Designing a minibinder against the UPF0102 protein E3J30_09650

A tryptophan on a target helix is the landmark of this binding site, offering a broad aromatic face to the binder. The site also includes a proline-containing loop, several leucines and a scattering of charged side chains. The target is the UPF0102 protein E3J30_09650 from Chloroflexota, and the starting design is a helical minibinder of 78 residues.

Target sequence: MKTRKSRRLIALTHQKRLGEWGEAEARRYLETQAYVFIERNFRVPEGEIDLVMQDGDIVVFVEVKARTSNKFGAPEESVSKVKRQRLQRAAWAFLQEHEMLDSSWRIDVVAIEASPNRTIRRLDHYPGAFDIDLNSL

Starting binder sequence: MSEEEIKKKIKKQLRIAKIVLQMTKWKNSPEYDKIKEEWEKENGPSKYPPLTEEEIKENEKIIEILKKLIEILKKLLE

Computed backbone of the complex, before any changes:
Amino acid sequence: MKTRKSRRLIALTHQKRLGEWGEAEARRYLETQAYVFIERNFRVPEGEIDLVMQDGDIVVFVEVKARTSNKFGAPEESVSKVKRQRLQRAAWAFLQEHEMLDSSWRIDVVAIEASPNRTIRRLDHYPGAFDIDLNSL
Amino acid sequence: MSEEEIKKKIKKQLRIAKIVLQMTKWKNSPEYDKIKEEWEKENGPSKYPPLTEEEIKENEKIIEILKKLIEILKKLLE
Repeated sequence: MKTRKSRRLIALTHQKRLGEWGEAEARRYLETQAYVFIERNFRVPEGEIDLVMQDGDIVVFVEVKARTSNKFGAPEESVSKVKRQRLQRAAWAFLQEHEMLDSSWRIDVVAIEASPNRTIRRLDHYPGAFDIDLNSL
Repeated sequence: MSEEEIKKKIKKQLRIAKIVLQMTKWKNSPEYDKIKEEWEKENGPSKYPPLTEEEIKENEKIIEILKKLIEILKKLLE
């Protein structure tokens, strides 16, 4: 049945952002690597975590970066210092809220290069992409 | 317990103490207050009310205690 209301809902569903697609693909990939899903879109004033996964005893916080493949020669930008701080604080907030500060944990990056039709051209997984900088104390 | 097991436990406590120190300093900062206020406009009230002046003072004491604990733990690992 194709009413005007139904066509609008279909169009809104097809307007899914590349970012949301990339997060779903990253989760699917990590699940094939035996990671267990915990949570998505963890949001606190400190920041936001795209995915929280479990790799054995290790809590893994995942930053997902999806990009187009049509930019020749452009180096992949590193995560800025400000972004790293926000990711670390959001991870710490998650660990505190769940009483898991004594758990092993790390932050990973999953970078996805996609074609315009949402075909994965390249998926790179960087375990432990950030060192935790606690030495300023 | 072996010496290596004791050092591993001390290293874990050191890491936890550093995290709690950083989070306490952050939450006590004016920058955090501004970020939280803006976040709450979009997301509704967070779980945590604004800190009172007494809570800020207590956090300053906790920060100093954590700094001392961290130094002790570092020395135990030398």

Binder helix 1 lays Ile19, Gln22 and Met23 against that tryptophan, target Trp92, while helix 2 meets target Val44, Pro45 and Glu46. All structures, and all gains, losses or ties in binding, are computed rather than measured. Each variant is made from the best design so far, the incumbent, and compared with it. Every swap is in the binder.

1. Leu21→Met changes a helix 1 residue that rests against target Leu137. When the swap is introduced, the predicted complex is about as tight as before, and the starting design remains the incumbent. Met21 has no steady target contact, while binder Arg15 and Ile19 now reach target Leu134. These contacts may offset the loss, or the original one may matter little.

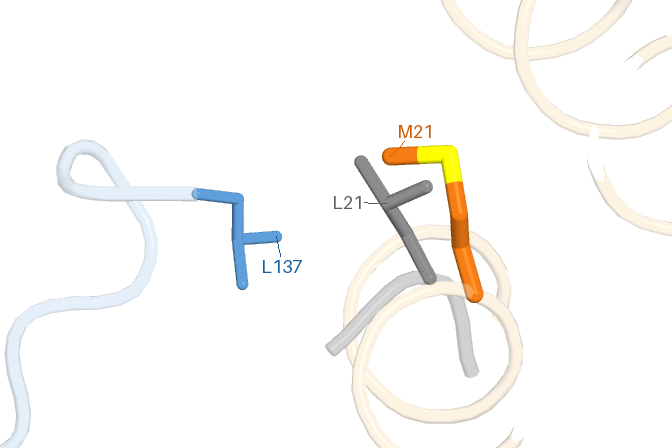
Leu21→Met beside target Leu137, with the old side chain in gray, the new one in orange and the target in blue. Only one of the repeated predictions is pictured each time, with dashes for its possible hydrogen bonds; the text goes by what most predictions agree on, which may be fewer bonds.

2. Arg15→Tyr puts an aromatic ring on helix 1, where arginine lies against target Trp105. When this is modeled, the complex is destabilized, so Arg15 stays. The tyrosine hydrogen-bonds to Trp105 and touches target Leu134, and binder Tyr48 gains a hydrogen bond to target Glu97. These contacts do not explain the loss, though arginine's charge or flexibility may be missed.

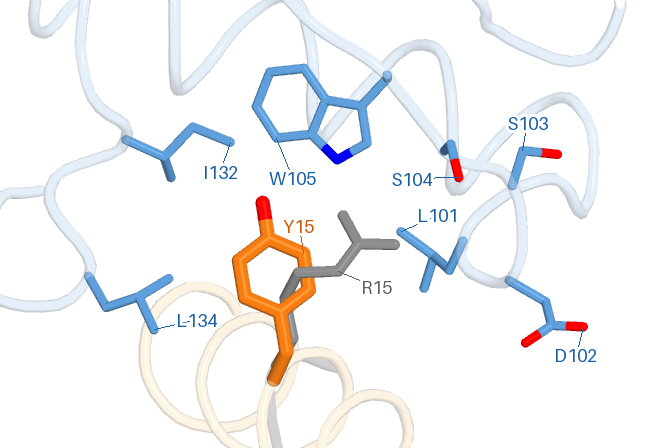
Arg15→Tyr among target residues including Asp102, Trp105 and Leu134.

3. Lys9→Glu, Lys36→Ala and Trp39→Tyr come together. Lys9, on helix 1, has no steady target contact. On helix 2, Lys36 leans on target Pro45, and Trp39 covers target Val44 and Pro45 while hydrogen-bonding to the Val44 backbone. After these swaps, the binder shows a predicted gain in affinity and becomes the incumbent. Glu9 stays off the target, Ala36 only grazes Pro45, and Tyr39 keeps the packing without the backbone bond. Binder Ile35 now meets Pro45, and binder Trp26 hydrogen-bonds to target Glu46, which loses its salt bridge to binder Lys27. Smaller side chains may let helix 2 settle better, but no single swap can be credited.

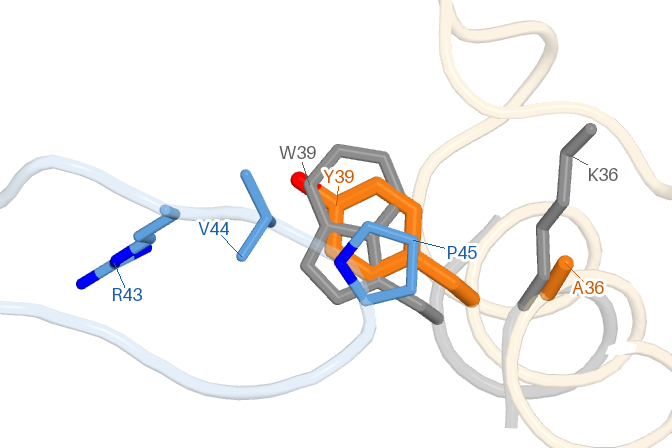
Trp39→Tyr and Lys36→Ala beside target Arg43, Val44 and Pro45.

4. Ala36→Gly removes a helix 2 methyl group that only brushes target Pro45. One would expect this variant to bind far more weakly than the incumbent, and Ala36 is kept. Glycine still skims Pro45, but hydrogen bonds from binder Trp26 to target Glu46 and from binder Tyr48 to target Glu97 disappear. Glycine's flexibility may loosen the helix and disturb contacts farther away.

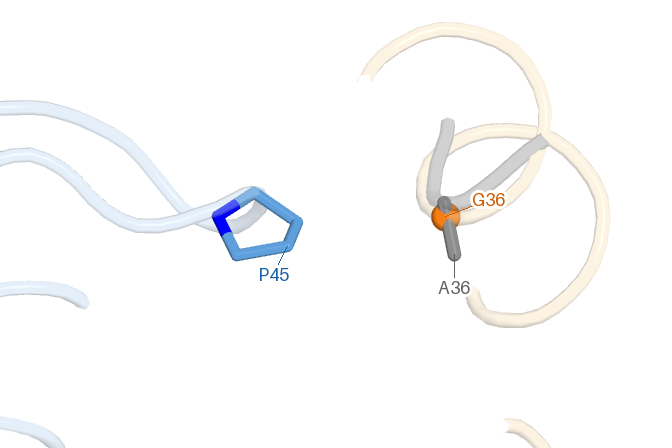
Ala36→Gly next to target Pro45.

5. Tyr48→Phe takes the hydroxyl from a binder loop residue that touches target Val44, Pro45 and Glu97 and hydrogen-bonds to the last. With this swap, the predicted complex is weaker, so tyrosine stays. Phe48 retains Val44 and Pro45 but loses Glu97 altogether. Since the ring is unchanged, the hydroxyl's bond to the carboxylate is the likely difference.

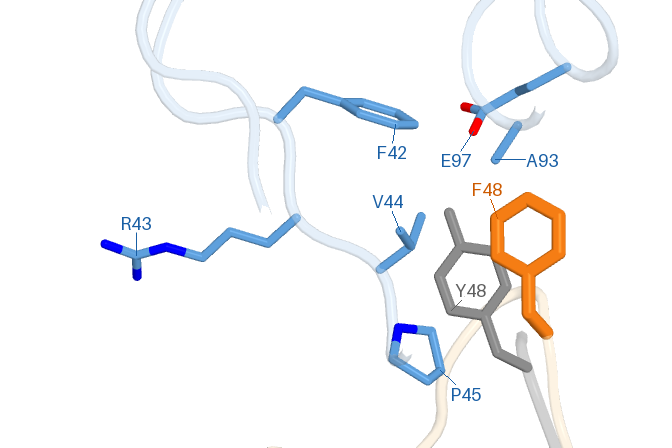
Tyr48→Phe with target residues including Val44, Pro45 and Glu97.

6. Ala36→Glu places an acid where alanine makes glancing contact with target Pro45. When it is modeled, the complex is strongly destabilized, and the incumbent stands. Glu36 makes no better contact with Pro45, and binder Trp26 loses its hydrogen bond to target Glu46. Glutamate is usually comfortable in helices, so a more plausible cause is negative charge near a target loop that already carries Glu46.

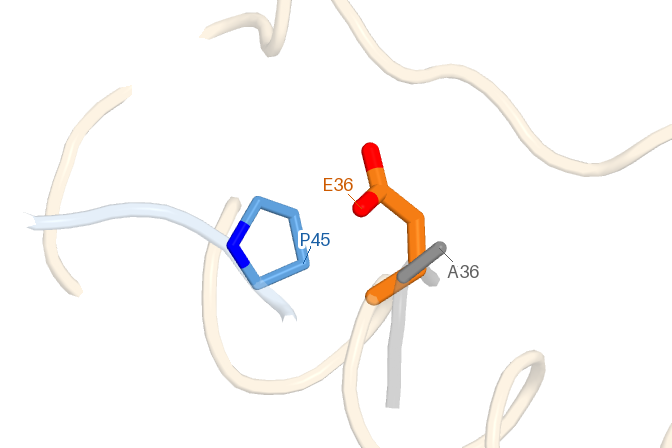
Ala36→Glu next to target Pro45.

7. Ile35→Phe enlarges a helix 2 side chain that sits against target Pro45. After the swap, the binder shows a predicted loss in affinity, and the variant is set aside. Phe35 still contacts Pro45, but the hydrogen bond from binder Trp26 to target Glu46 is gone. The ring may be too bulky for helix 2 to sit close to the target loop.

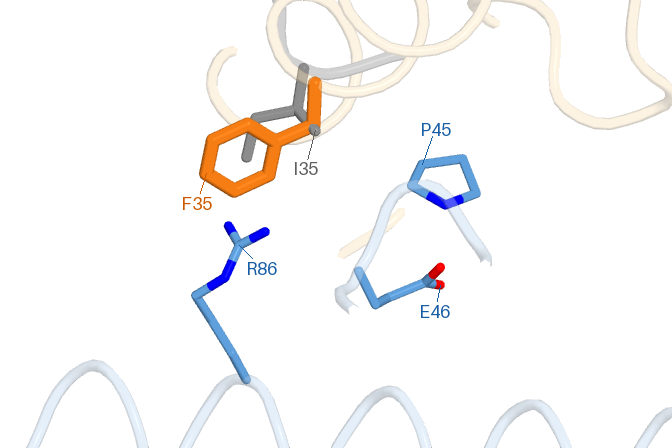
Ile35→Phe with target Pro45, Glu46 and Arg86.

8. Gln22→Trp, Tyr39→Val and Tyr48→Arg are combined. Gln22 touches target Trp92 and Leu137, both tyrosines cover target Val44 and Pro45, and Tyr48 also bonds to target Glu97. One would expect this variant to bind far more weakly than the incumbent, which is retained. The binder cannot be placed reliably on the target, so its new contacts are unknown. Stripping both rings from the Val44 and Pro45 patch is a plausible cause, though the swaps cannot be separated.

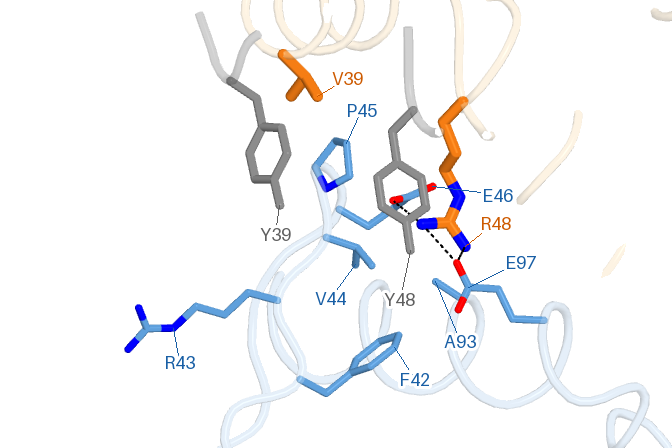
Tyr48→Arg and Tyr39→Val with target residues including Val44, Pro45 and Glu97.

9. Ile16→Tyr alters a helix 1 residue nestled against target Leu101 and Asp102. When the tyrosine is introduced, the computed complex is weaker, so Ile16 remains. Tyr16 keeps Leu101, but neither it nor binder Lys12 holds on to Asp102. This target loop probably accommodates a compact aliphatic side chain better than a long aromatic one.

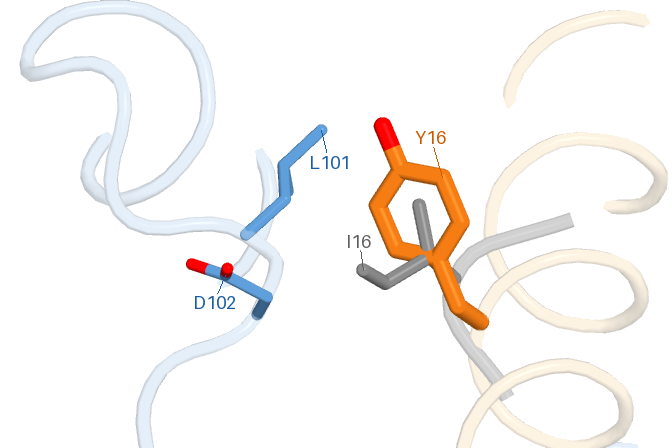
Ile16→Tyr beside target Leu101 and Asp102.

10. Tyr32→His replaces a helix 2 ring that lies on target Pro45. In the model, the complex is destabilized, and Tyr32 is kept. His32 makes no lasting contact with the target. Aromatic faces pair well with proline rings, and the smaller, more polar imidazole seems unable to supply that contact here.

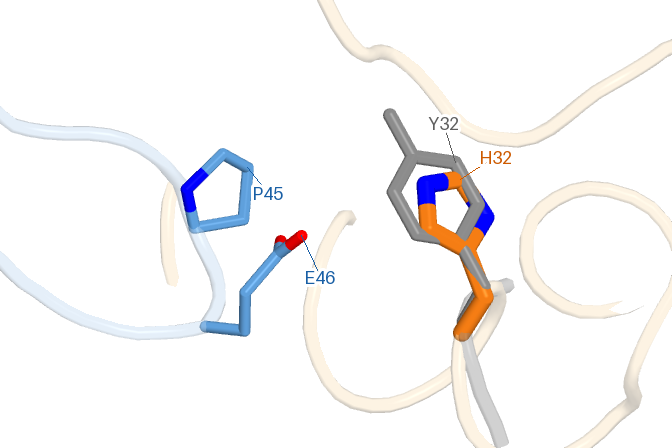
Tyr32→His beside target Pro45 and Glu46.

11. Lys12→Leu, Ile19→Leu and Gln22→Met all fall on helix 1. Lys12 touches target Asp102, Ile19 meets target Trp92 and Leu134, and Gln22 meets target Trp92 and Leu137. After these swaps, the binder shows a large predicted loss in affinity, and none is carried forward. The binder shifts on the target. Leu19 now contacts target Trp92, Trp105 and Ile132, Met22 contacts target Gln88, Arg89 and Leu137, and binder positions 12 and 16 let go of the target's Leu101 and Asp102 loop. The new contacts apparently fail to repay that loss, but no one swap can be blamed.

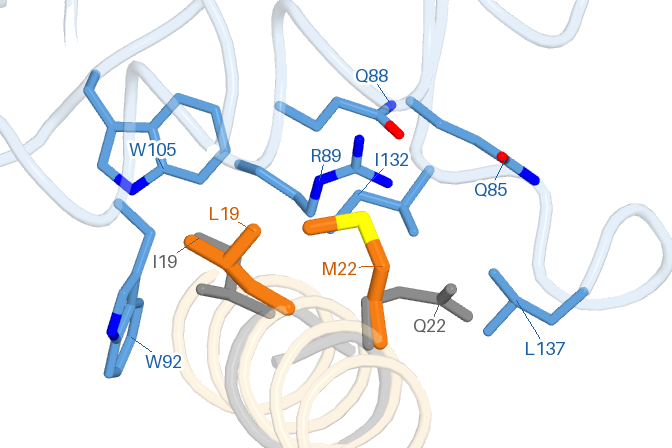
Gln22→Met and Ile19→Leu, with the old binder overlaid on the new pose, near target Arg89, Trp92, Trp105 and Leu137.

12. Leu73→Phe changes a helix 3 residue with no steady target contact. One would expect this variant to bind about as tightly as the incumbent, which stays in place. Phe73 does not engage the target either, which probably explains the tie.

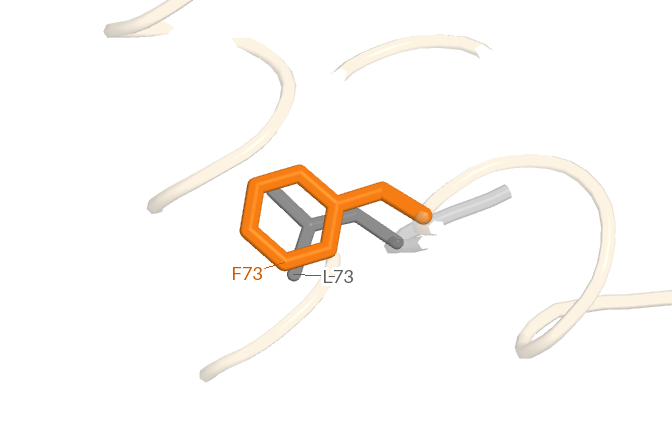
Leu73→Phe, with no target residue near enough to be drawn.

13. Ile35→Ala trims the branched helix 2 side chain that rests on target Pro45. When it is introduced, the predicted complex is tighter, and this variant becomes the incumbent. Ala35 still touches Pro45, while binder Tyr39 now lies against target Arg43 and hydrogen-bonds to its backbone. With phenylalanine worse and alanine better, a small residue here seems to let helix 2 seat more closely. The bond from binder Trp26 to target Glu46 is lost here too, so its loss alone is unlikely to explain variants 4, 6 and 7.

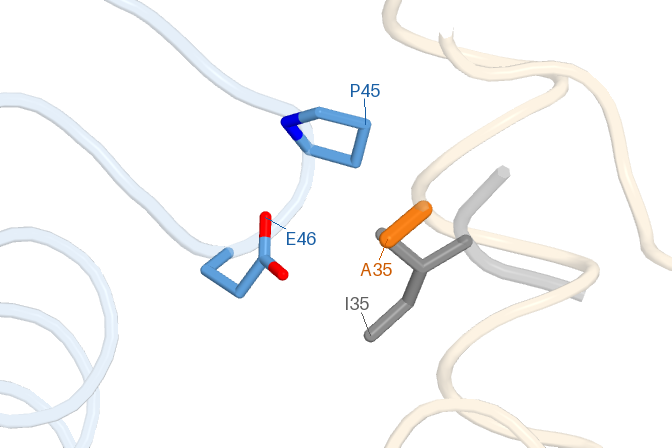
Ile35→Ala beside target Pro45 and Glu46.

14. Lys18→Glu, Met23→Glu and Ala35→Arg each alter charge. Lys18 touches target Leu134 and Leu137 and hydrogen-bonds to the Leu134 backbone, Met23 lies on target Trp92 and Ala93, and Ala35 meets target Pro45. When the set is modeled, the complex is greatly destabilized, and the incumbent is unchanged. No dependable binding arrangement emerges. An acid against a nonpolar patch, the loss of lysine's hydrogen bond and renewed bulk at position 35 could each contribute.

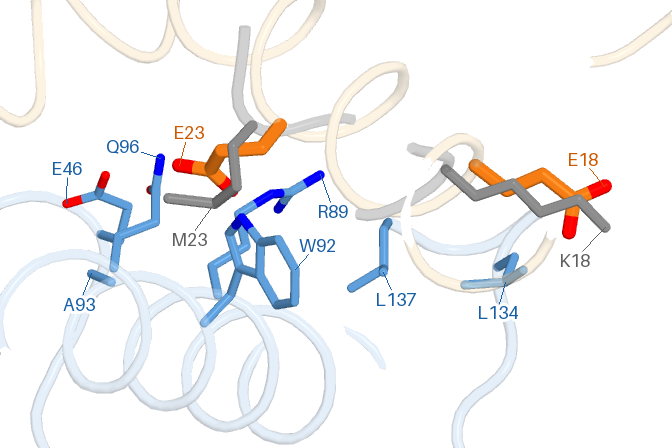
Met23→Glu and Lys18→Glu with target residues including Trp92, Ala93, Leu134 and Leu137.

15. Lys12→Asn, Ile19→Val and Asn43→Arg are made together. Lys12 contacts target Asp102, Ile19 spans target Trp92 and Leu134, and binder Asn43, on helix 2, just reaches the target's Arg43. After the swaps, the binder shows a computed loss in affinity, so all are dropped. Asn12 scarcely meets Asp102, Val19 keeps only Trp92, and the new binder arginine sits near the like charge of target Arg43. Thinner packing and repulsion are both plausible causes.

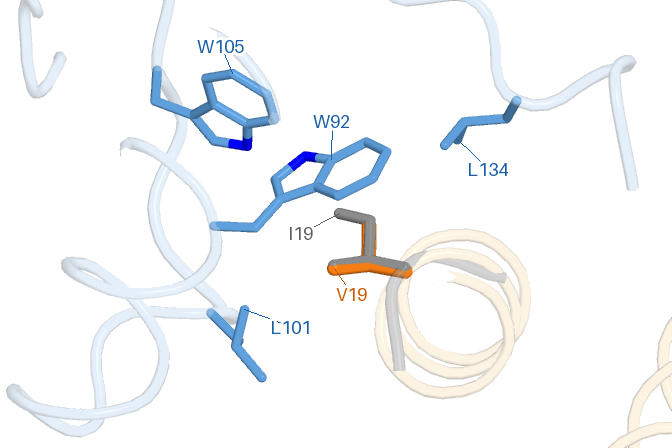
Ile19→Val with target Trp92, Leu101, Trp105 and Leu134.

16. Gln22→Tyr puts a phenol ring on helix 1, where glutamine touches target Trp92 and Leu137. One would expect this variant to bind more tightly, and it becomes the incumbent. Tyr22 keeps both partners and adds packing and a hydrogen bond with target Arg89. Binder Lys18 gives up Leu137 and hydrogen-bonds to target Asn135. Tyrosine probably suits this mixed surface by offering a ring to the nonpolar groups and a hydroxyl to the arginine. Tryptophan and methionine appear here only alongside other swaps, so their own effects are unknown.

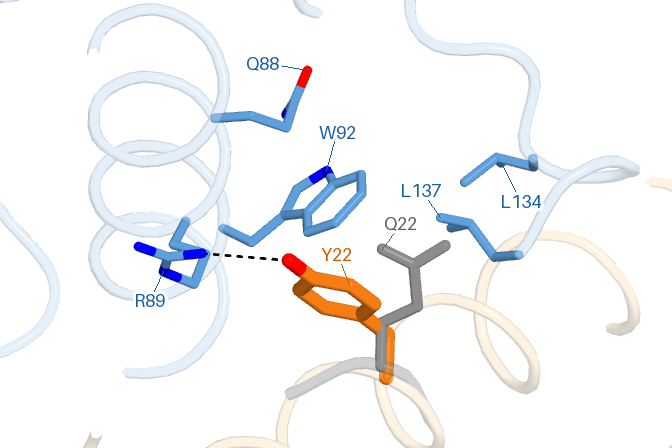
Gln22→Tyr among target residues including Arg89, Trp92 and Leu137.

17. Met23→Trp enlarges a helix 1 residue surrounded by target Glu46, Arg89, Trp92, Ala93 and Gln96. When it is introduced, the predicted complex is far weaker, and Met23 stays. Trp23 hydrogen-bonds to Gln96 but loses Arg89 and Trp92, and binder Tyr39 loses its bond to the backbone of target Arg43. A rigid indole probably cannot fit the space that flexible methionine fills.

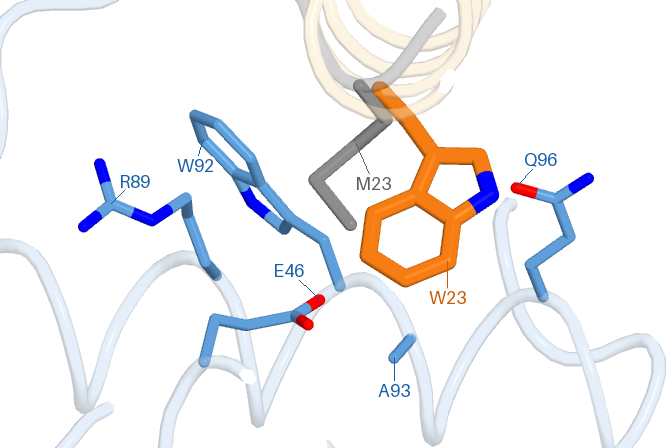
Met23→Trp with target Glu46, Arg89, Trp92, Ala93 and Gln96.

18. Lys27→Arg keeps the positive charge at a helix 1 position in faint contact with target Glu46. When it is modeled, the complex is essentially unaffected, so the incumbent keeps lysine. Arg27 forms a salt bridge with Glu46 and a hydrogen bond to target Gln96. Such polar contacts may do little more than repay the cost of displacing water and ordering a long side chain.

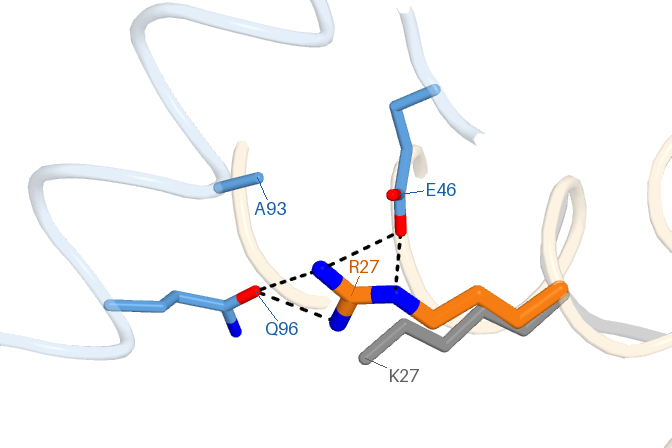
Lys27→Arg with target Glu46, Ala93 and Gln96.

19. Lys27→Gln removes the charge from the same lysine at the edge of target Glu46. One would expect this variant to bind about as tightly as the incumbent, and it is not adopted. Gln27 only skims target Glu46 and Gln96. Lysine, arginine and glutamine fare alike, which suggests that charge here contributes little.

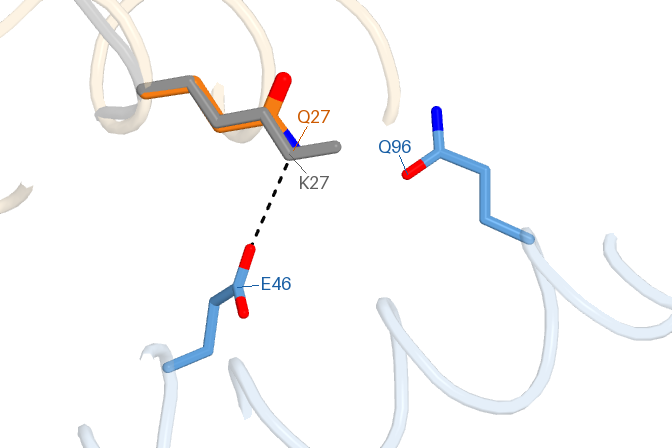
Lys27→Gln beside target Glu46 and Gln96.

The best design overall is variant 16, which carries Lys9→Glu, Gln22→Tyr, Ile35→Ala, Lys36→Ala and Trp39→Tyr. It is predicted to bind far better than the starting design, and its interface is modeled with confidence.

Final binder sequence: MSEEEIKKEIKKQLRIAKIVLYMTKWKNSPEYDKAAEEYEKENGPSKYPPLTEEEIKENEKIIEILKKLIEILKKLLE

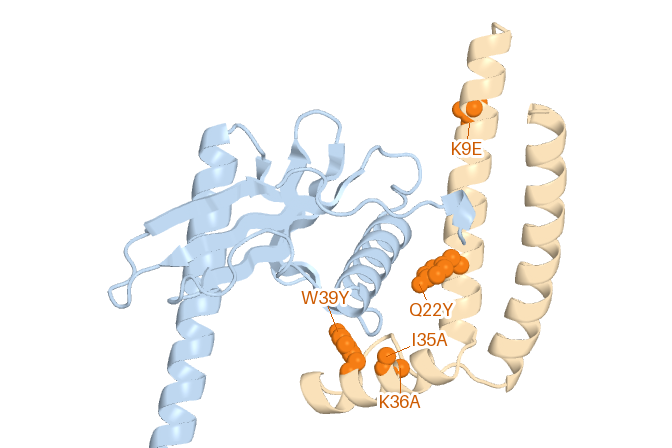
The whole final complex, with the target in pale blue, the binder in pale orange and the side chains that differ from the start as orange spheres.

Around target Trp92, the predictions favor a closely fitted, largely nonpolar face on binder helix 1, with aliphatic Ile19, flexible Met23 and a tyrosine at position 22 that also bonds to target Arg89. On the flanks, binder Trp26 covers target Glu46 and Arg89, and binder Lys18 reaches target Leu134 and Asn135. Arginine at binder position 15 and compact isoleucine at 16 are each preferred to tyrosine.

Around target Pro45, they favor binder tyrosines at 32, 39 and 48, with hydrogen bonds from Tyr39 to the backbone of target Arg43 and from Tyr48 to target Glu97, together with small, helix-forming alanines at 35 and 36. They argue against bulky rings at binder positions 23 and 35, histidine at 32, and glycine or glutamate at 36. Binder positions 21, 27 and 73 tolerate the swaps tried. Across the site, an added hydrogen bond or salt bridge is no guarantee of a predicted gain, and the fit of the side chain appears to matter more.